The target is holo-[acyl-carrier-protein] synthase from the Bacteroidota/Chlorobiota group, an enzyme that attaches phosphopantetheine to acyl carrier protein. The site is a mostly helical surface where aromatic and aliphatic side chains lie among charged ones. Every structure and binding outcome here is a computer prediction, not a measurement.

Target sequence: MSSVYGIGVDIEEVQRFEELTGKWGTRFEERMYTKMEIEYCRGKTSPAQHFAARFAAKEAFAKAIGTGWTGAFRWRDVEVRNDDAGKPHFILHNSLEEQFGQLNVHLSLSHTRAYVTAMVVIQNSGE

Starting binder: NPELRKLVMQFAVASYFKKAVGDEDKDDRREVEKDLRRIKRELRKFGVVVEHDDEVEKVDAALQ

The 64-residue binder lays its first helix across target L20, W24, F28 and F55, while acidic residues farther along its chain meet target R16, R27 and R31. Each mutant is compared with the parent sequence, meaning the best design so far.

## Mutant 1: F17W

Binder F17, in the first helix, rests against target W24, R27 and F28. What does a larger ring do here?

Result: Predicted binding is improved, and F17W enters the parent sequence. Tryptophan keeps these neighbours and reaches target R31, although binder E31 loses its target contacts. The broader ring probably covers this patch of aromatic rings and arginine stems more fully.

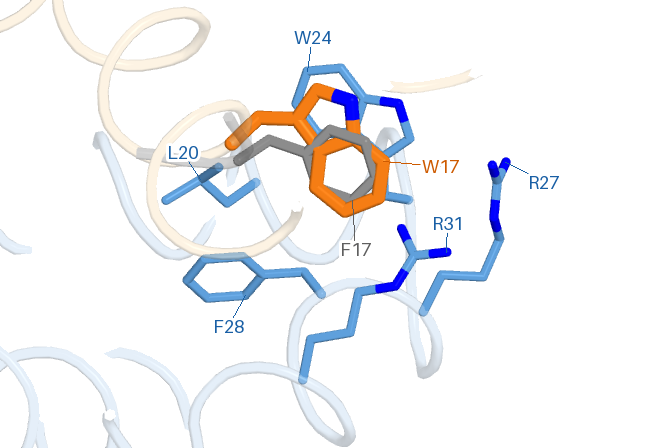
F17W near target W24, R27, F28 and R31, with the old side chain gray, the new one orange and target residues blue. These views use one predicted model apiece and draw its polar contacts as dashes; the text goes by what most predictions agree on, which may be fewer bonds.

## Mutant 2: W17Y

Binder W17 touches target W24, R27, F28 and R31. Can tyrosine take its place?

Result: Predicted affinity falls sharply. Tyrosine meets the same residues and hydrogen-bonds to target R31, while binder M9 and V13 lose some packing. Since phenylalanine is tolerated, the hydroxyl may be the difficulty, though the contacts hardly explain so large a drop.

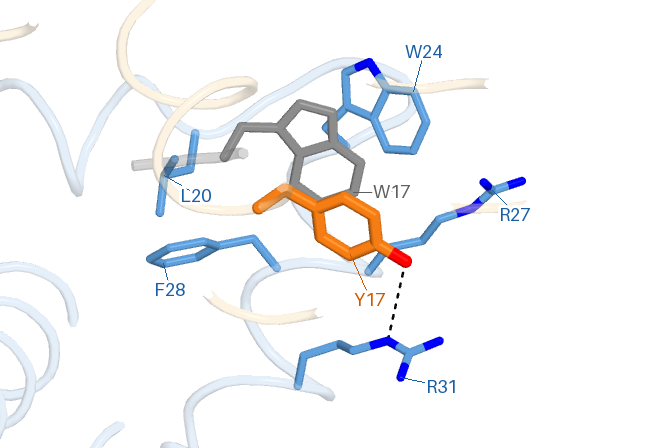
W17Y beside target W24, R27, F28 and R31.

## Mutant 3: A12D/K19V/D25A

Binder A12 touches target R16, and K19 lies against target F55 and W75 while pairing with E59. Binder D25, in a loop, pairs with target R31. What follows when all three change?

Result: The mutant ranks far lower, with no reliable placement on the target. Lost salt bridges may contribute, but no single mutation can be blamed.

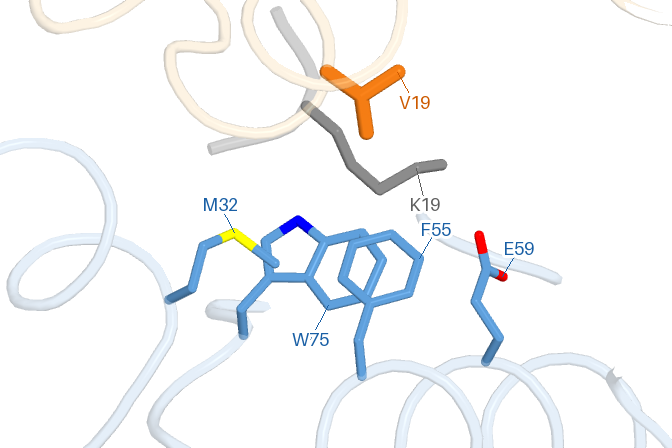
K19V with target M32, F55, E59 and W75.

## Mutant 4: A12K/V13L/D25A

Binder A12 and D25 contact target R16 and R31, respectively, and V13 sits against target R16, E19, L20 and W24. How does the interface take two longer side chains and one acid fewer?

Result: Computed binding goes down, and the binder docks differently. Its K12 pairs with target E59, L13 reaches target F55 and W75, and A25 only grazes target R31. The added bulk may not fit the original arrangement.

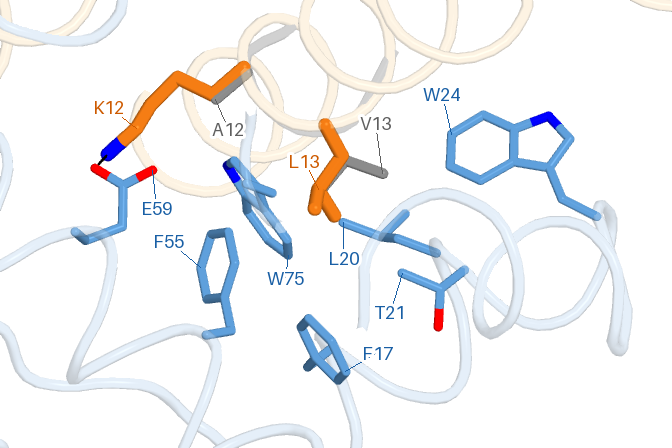
V13L and A12K near target L20, W24, F55, E59 and W75, with the old binder overlaid on the new pose.

## Mutant 5: Y16A

Binder Y16 hydrogen-bonds to target E12 and R16 and nestles against target F17, L20 and F55. Is a methyl group enough?

Result: Predicted binding is greatly reduced, and no dependable pose emerges. Alanine presumably leaves the hydrophobic pocket empty and its polar rim without a partner.

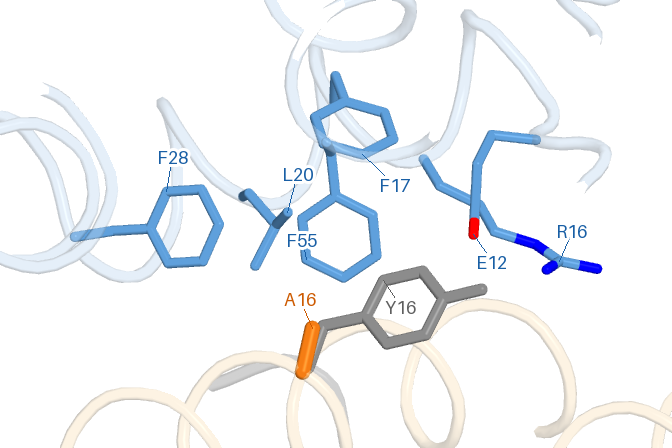
Y16A among target E12, R16, F17, L20 and F55.

## Mutant 6: Y16K

The hydroxyl of binder Y16 lies by target E12 and R16. Could a positive charge serve instead?

Result: This mutant is predicted to bind much worse. Lysine forms a salt bridge with target E12 and still touches F17, L20 and F55, but the bond to R16 goes, as does binder E57's pairing with target K63. A flexible chain seems a poor substitute for a ring here.

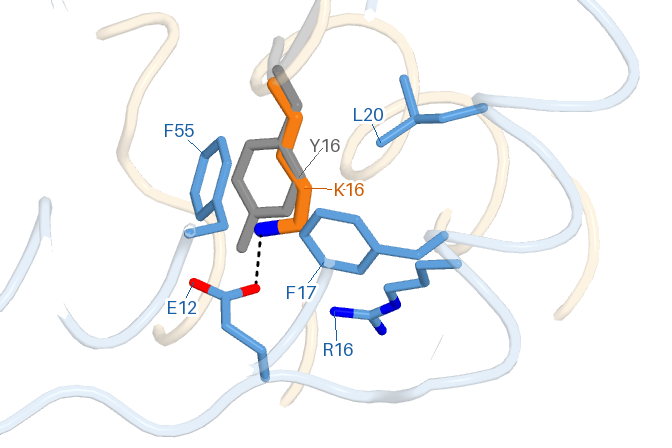
Y16K with target E12, R16, F17, L20 and F55.

## Mutant 7: D28Y

Binder D28, in the second helix, forms salt bridges with target R27 and R31. Does its charge matter?

Result: Predicted binding is essentially unchanged, and the parent sequence keeps D28. Tyrosine lies against both arginines and hydrogen-bonds to R27, which may offset the lost charge pairing.

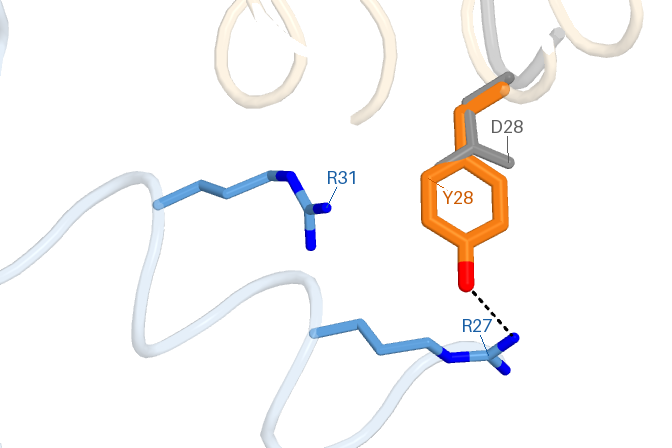
D28Y beside target R27 and R31.

## Mutant 8: D60Y

Binder D60, in the third helix, pairs with target R16. What does the same exchange do here?

Result: Computed binding drops steeply, leaving the pose uncertain. This salt bridge may help secure the third helix, or the ring may simply lack room.

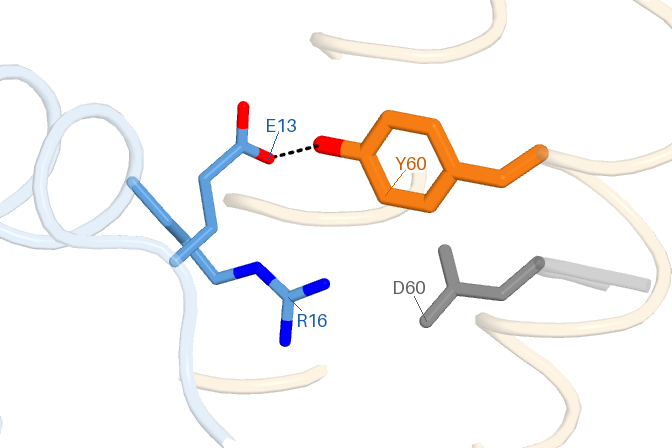
D60Y near target E13 and R16.

## Mutant 9: K19L

Binder K19 pairs with target E59 and leans on target F55 and W75. What happens with an uncharged, branched side chain?

Result: Predicted affinity rises, and K19L is carried forward. Leucine keeps only the contact with target W75, while binder A20 gains one with target R31. A nonpolar group probably sits more comfortably by the tryptophan, outweighing the lost salt bridge.

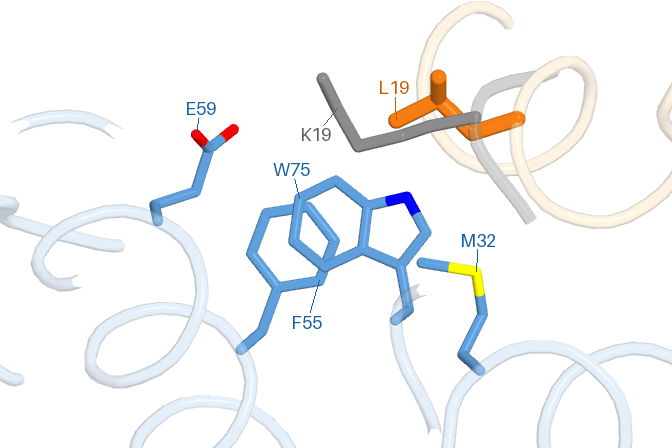
K19L with target M32, F55, E59 and W75.

## Mutant 10: A12S

Binder A12 rests on target R16. Does adding a hydroxyl make a difference?

Result: The mutant ranks about level with the parent sequence, so A12 stays. Serine adds a hydrogen bond to target R16, perhaps worth little more than the bonds to water it replaces.

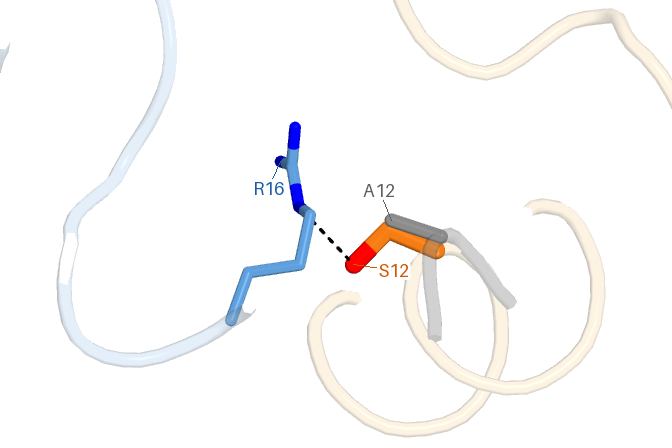
A12S next to target R16.

## Mutant 11: R5I/Y16Q/A20I

Binder R5 has no lasting target contact, Y16 occupies the pocket by target F55, and A20 fits against target F28, R31 and M32. How do two isoleucines and a glutamine fare?

Result: Predicted binding is much reduced, with no trustworthy pose. Losing the tyrosine could suffice, though crowding at binder position 20 may also contribute.

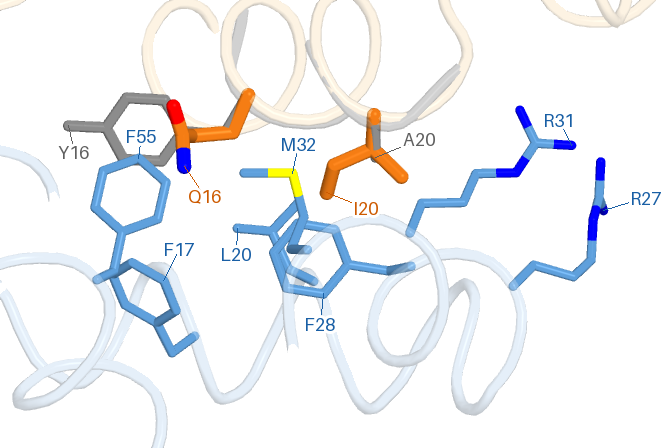
Y16Q and A20I near target F17, L20, F28, M32 and F55, with the mutant overlaid on the earlier pose.

## Mutant 12: R5Q/A12E/A20Y

Binder R5 is free of steady contacts, A12 touches target R16, and A20 faces target F28, R31 and M32. What if both alanines grow?

Result: The mutant ranks far lower and has no well-defined placement. With binder Y16 intact, crowding at either alanine is a plausible but unisolated cause.

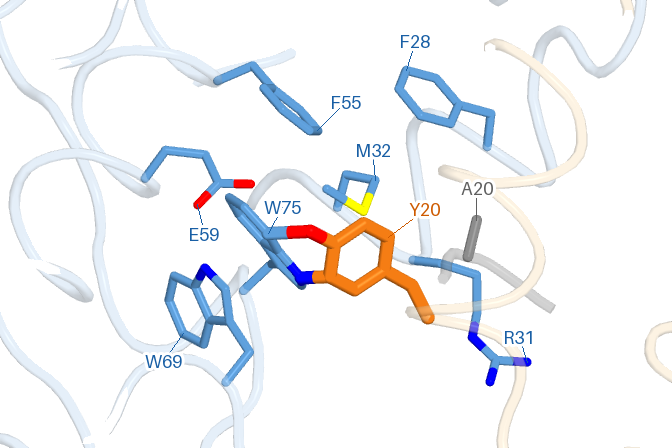
A20Y among target F28, R31, M32, F55 and W75.

## Mutant 13: M9E/Y16E/V21M

Binder M9 lies along target E13, Q15 and R16, Y16 bonds to target E12 and R16, and the backbone of V21 bonds to target R31. How are two acids and a methionine received?

Result: Predicted affinity falls a long way, and the docking is unresolved. Glutamate at binder position 16 might repel target E12, although the other mutations could share responsibility.

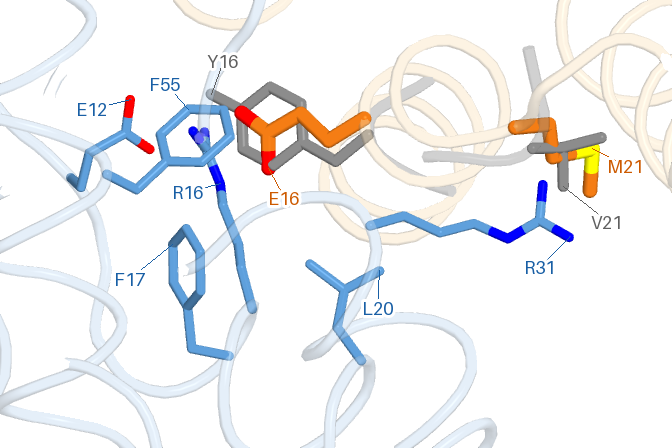
Y16E and V21M near target E12, R16, R31 and F55, with the mutant overlaid on the earlier pose.

## Mutant 14: R5Y/Y16L/A20G

Binder R5 lacks a regular partner, while Y16 and A20 contact the hydrophobic stretch including target L20, F28 and F55. Can an aliphatic residue at 16 work alongside these other mutations?

Result: Computed binding goes far down, without a credible pose. Leucine cannot make tyrosine's hydrogen bonds, and glycine may loosen the helix, but their effects are not separated.

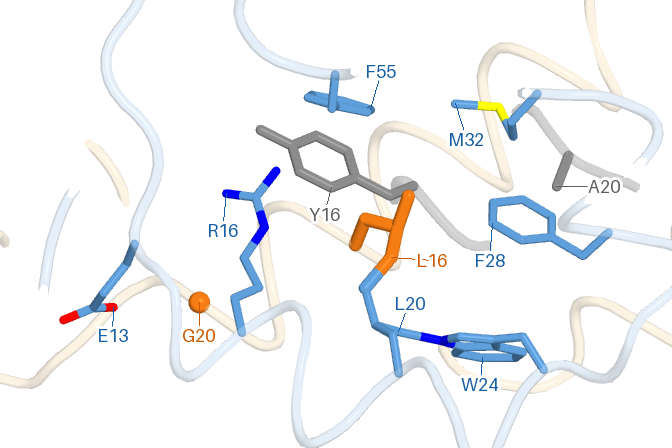
Y16L and A20G near target L20, F28, M32 and F55.

## Mutant 15: Y16H/W17D/L19S

Binder Y16, W17 and L19 touch target F55, W24 and W75, respectively, among others. What if all three become more polar?

Result: The mutant is predicted to bind far worse, in a different pose. Binder H16 moves to target W69, F73 and W75, D17 pairs with target R31 and R74, and S19 has no steady partner. These new contacts apparently cannot replace the hydrophobic packing.

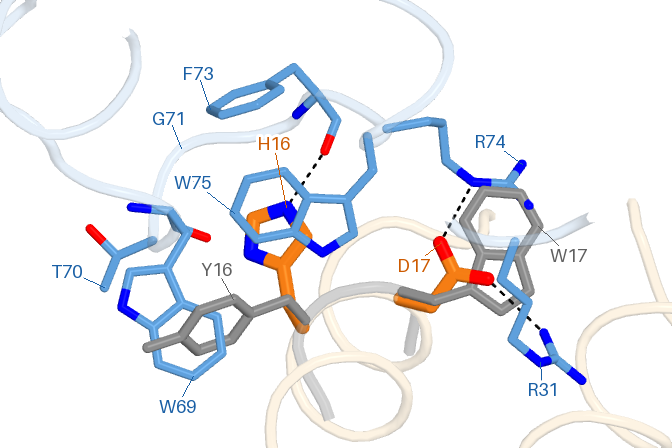
Y16H and W17D near target R31, W69, F73, R74 and W75, with the old binder overlaid on the new pose.

## Mutant 16: R5K/Y16V/D60H

Binder R5 makes no consistent contact, while Y16 and D60 both engage target R16. Where does this combination lead?

Result: Predicted binding is strongly reduced, and the pose shifts. Binder V16 moves to target M32, F55, W69 and W75, H60 only brushes target E59 and K63, and K5 stays unengaged. Binder M9 and A12 also leave target R16, suggesting that the helix slides once its polar anchors go.

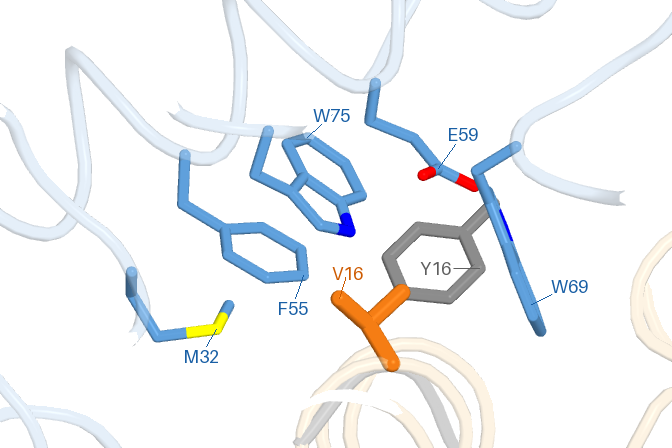
Y16V near target M32, F55, W69 and W75, with the old binder overlaid on the new pose.

## Mutant 17: V21A

Binder V21 hydrogen-bonds to target R31 through its backbone. Does the side chain matter?

Result: Predicted affinity falls heavily, and no convincing pose remains. The contacts do not explain this, since alanine has the same backbone. Valine may support the binder's own fold.

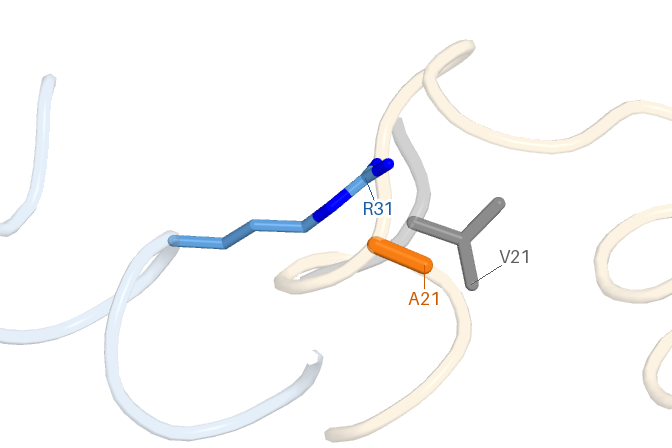
V21A by target R31, with the mutant overlaid on the earlier pose.

## Mutant 18: V8A/M9H/E24N

Binder M9 touches target E13, Q15 and R16, while V8 and the loop residue E24 have no steady target contact. What comes of changing them together?

Result: Predicted binding is improved, and all three mutations are kept. Binder H9 lies on target Q15 and R16 and hydrogen-bonds to target E19, A8 grazes target R16, and N24 stays free. Binder L19 gains target M32, while Y16 loses its bond to target R16 and D25 its pairing with target R31. Histidine plausibly suits this polar edge, but cannot be credited alone.

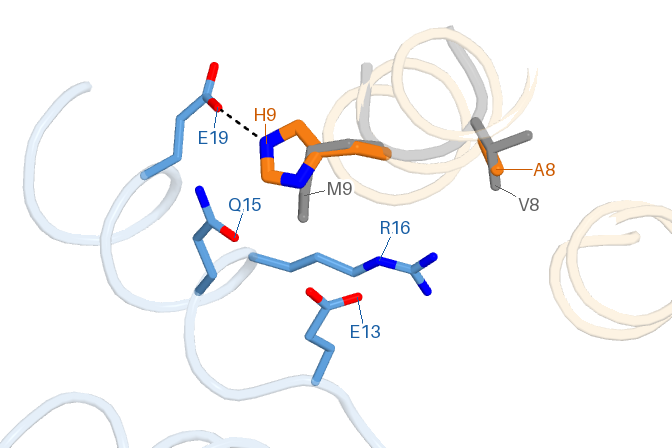
M9H and V8A near target E13, Q15, R16 and E19.

## What the target favors

The best design overall, V8A/M9H/F17W/K19L/E24N, ranks far higher than the start and has a confidently predicted interface.

Final binder: NPELRKLAHQFAVASYWKLAVGDNDKDDRREVEKDLRRIKRELRKFGVVVEHDDEVEKVDAALQ

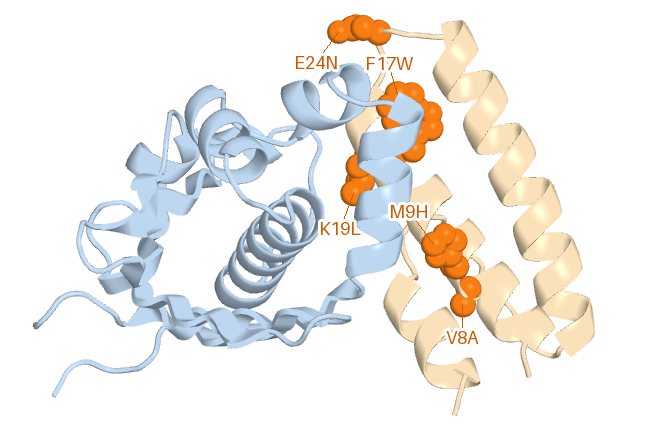
The final complex, with the target pale blue, the binder pale orange and side chains that differ from the start as orange spheres.

The predictions favor an interface carried by the binder's first helix: tyrosine at 16 to pack on target F17, L20 and F55 and bond to E12, tryptophan at 17 against target W24, R27 and F28, and leucine at 19 beside target W75. They also favor keeping binder V21 and the salt bridge from binder D60 to target R16.

With less certainty, since the evidence comes largely from combined mutations, they favor small residues at binder positions 12 and 20, valine at 13 and histidine at 9. Binder position 28 accepts aspartate or tyrosine. The mutations to avoid are replacements of binder Y16, tyrosine at 17 or 60, and alanine at 21. An added hydrogen bond or salt bridge does not by itself raise predicted affinity, and close hydrophobic fit appears to matter more.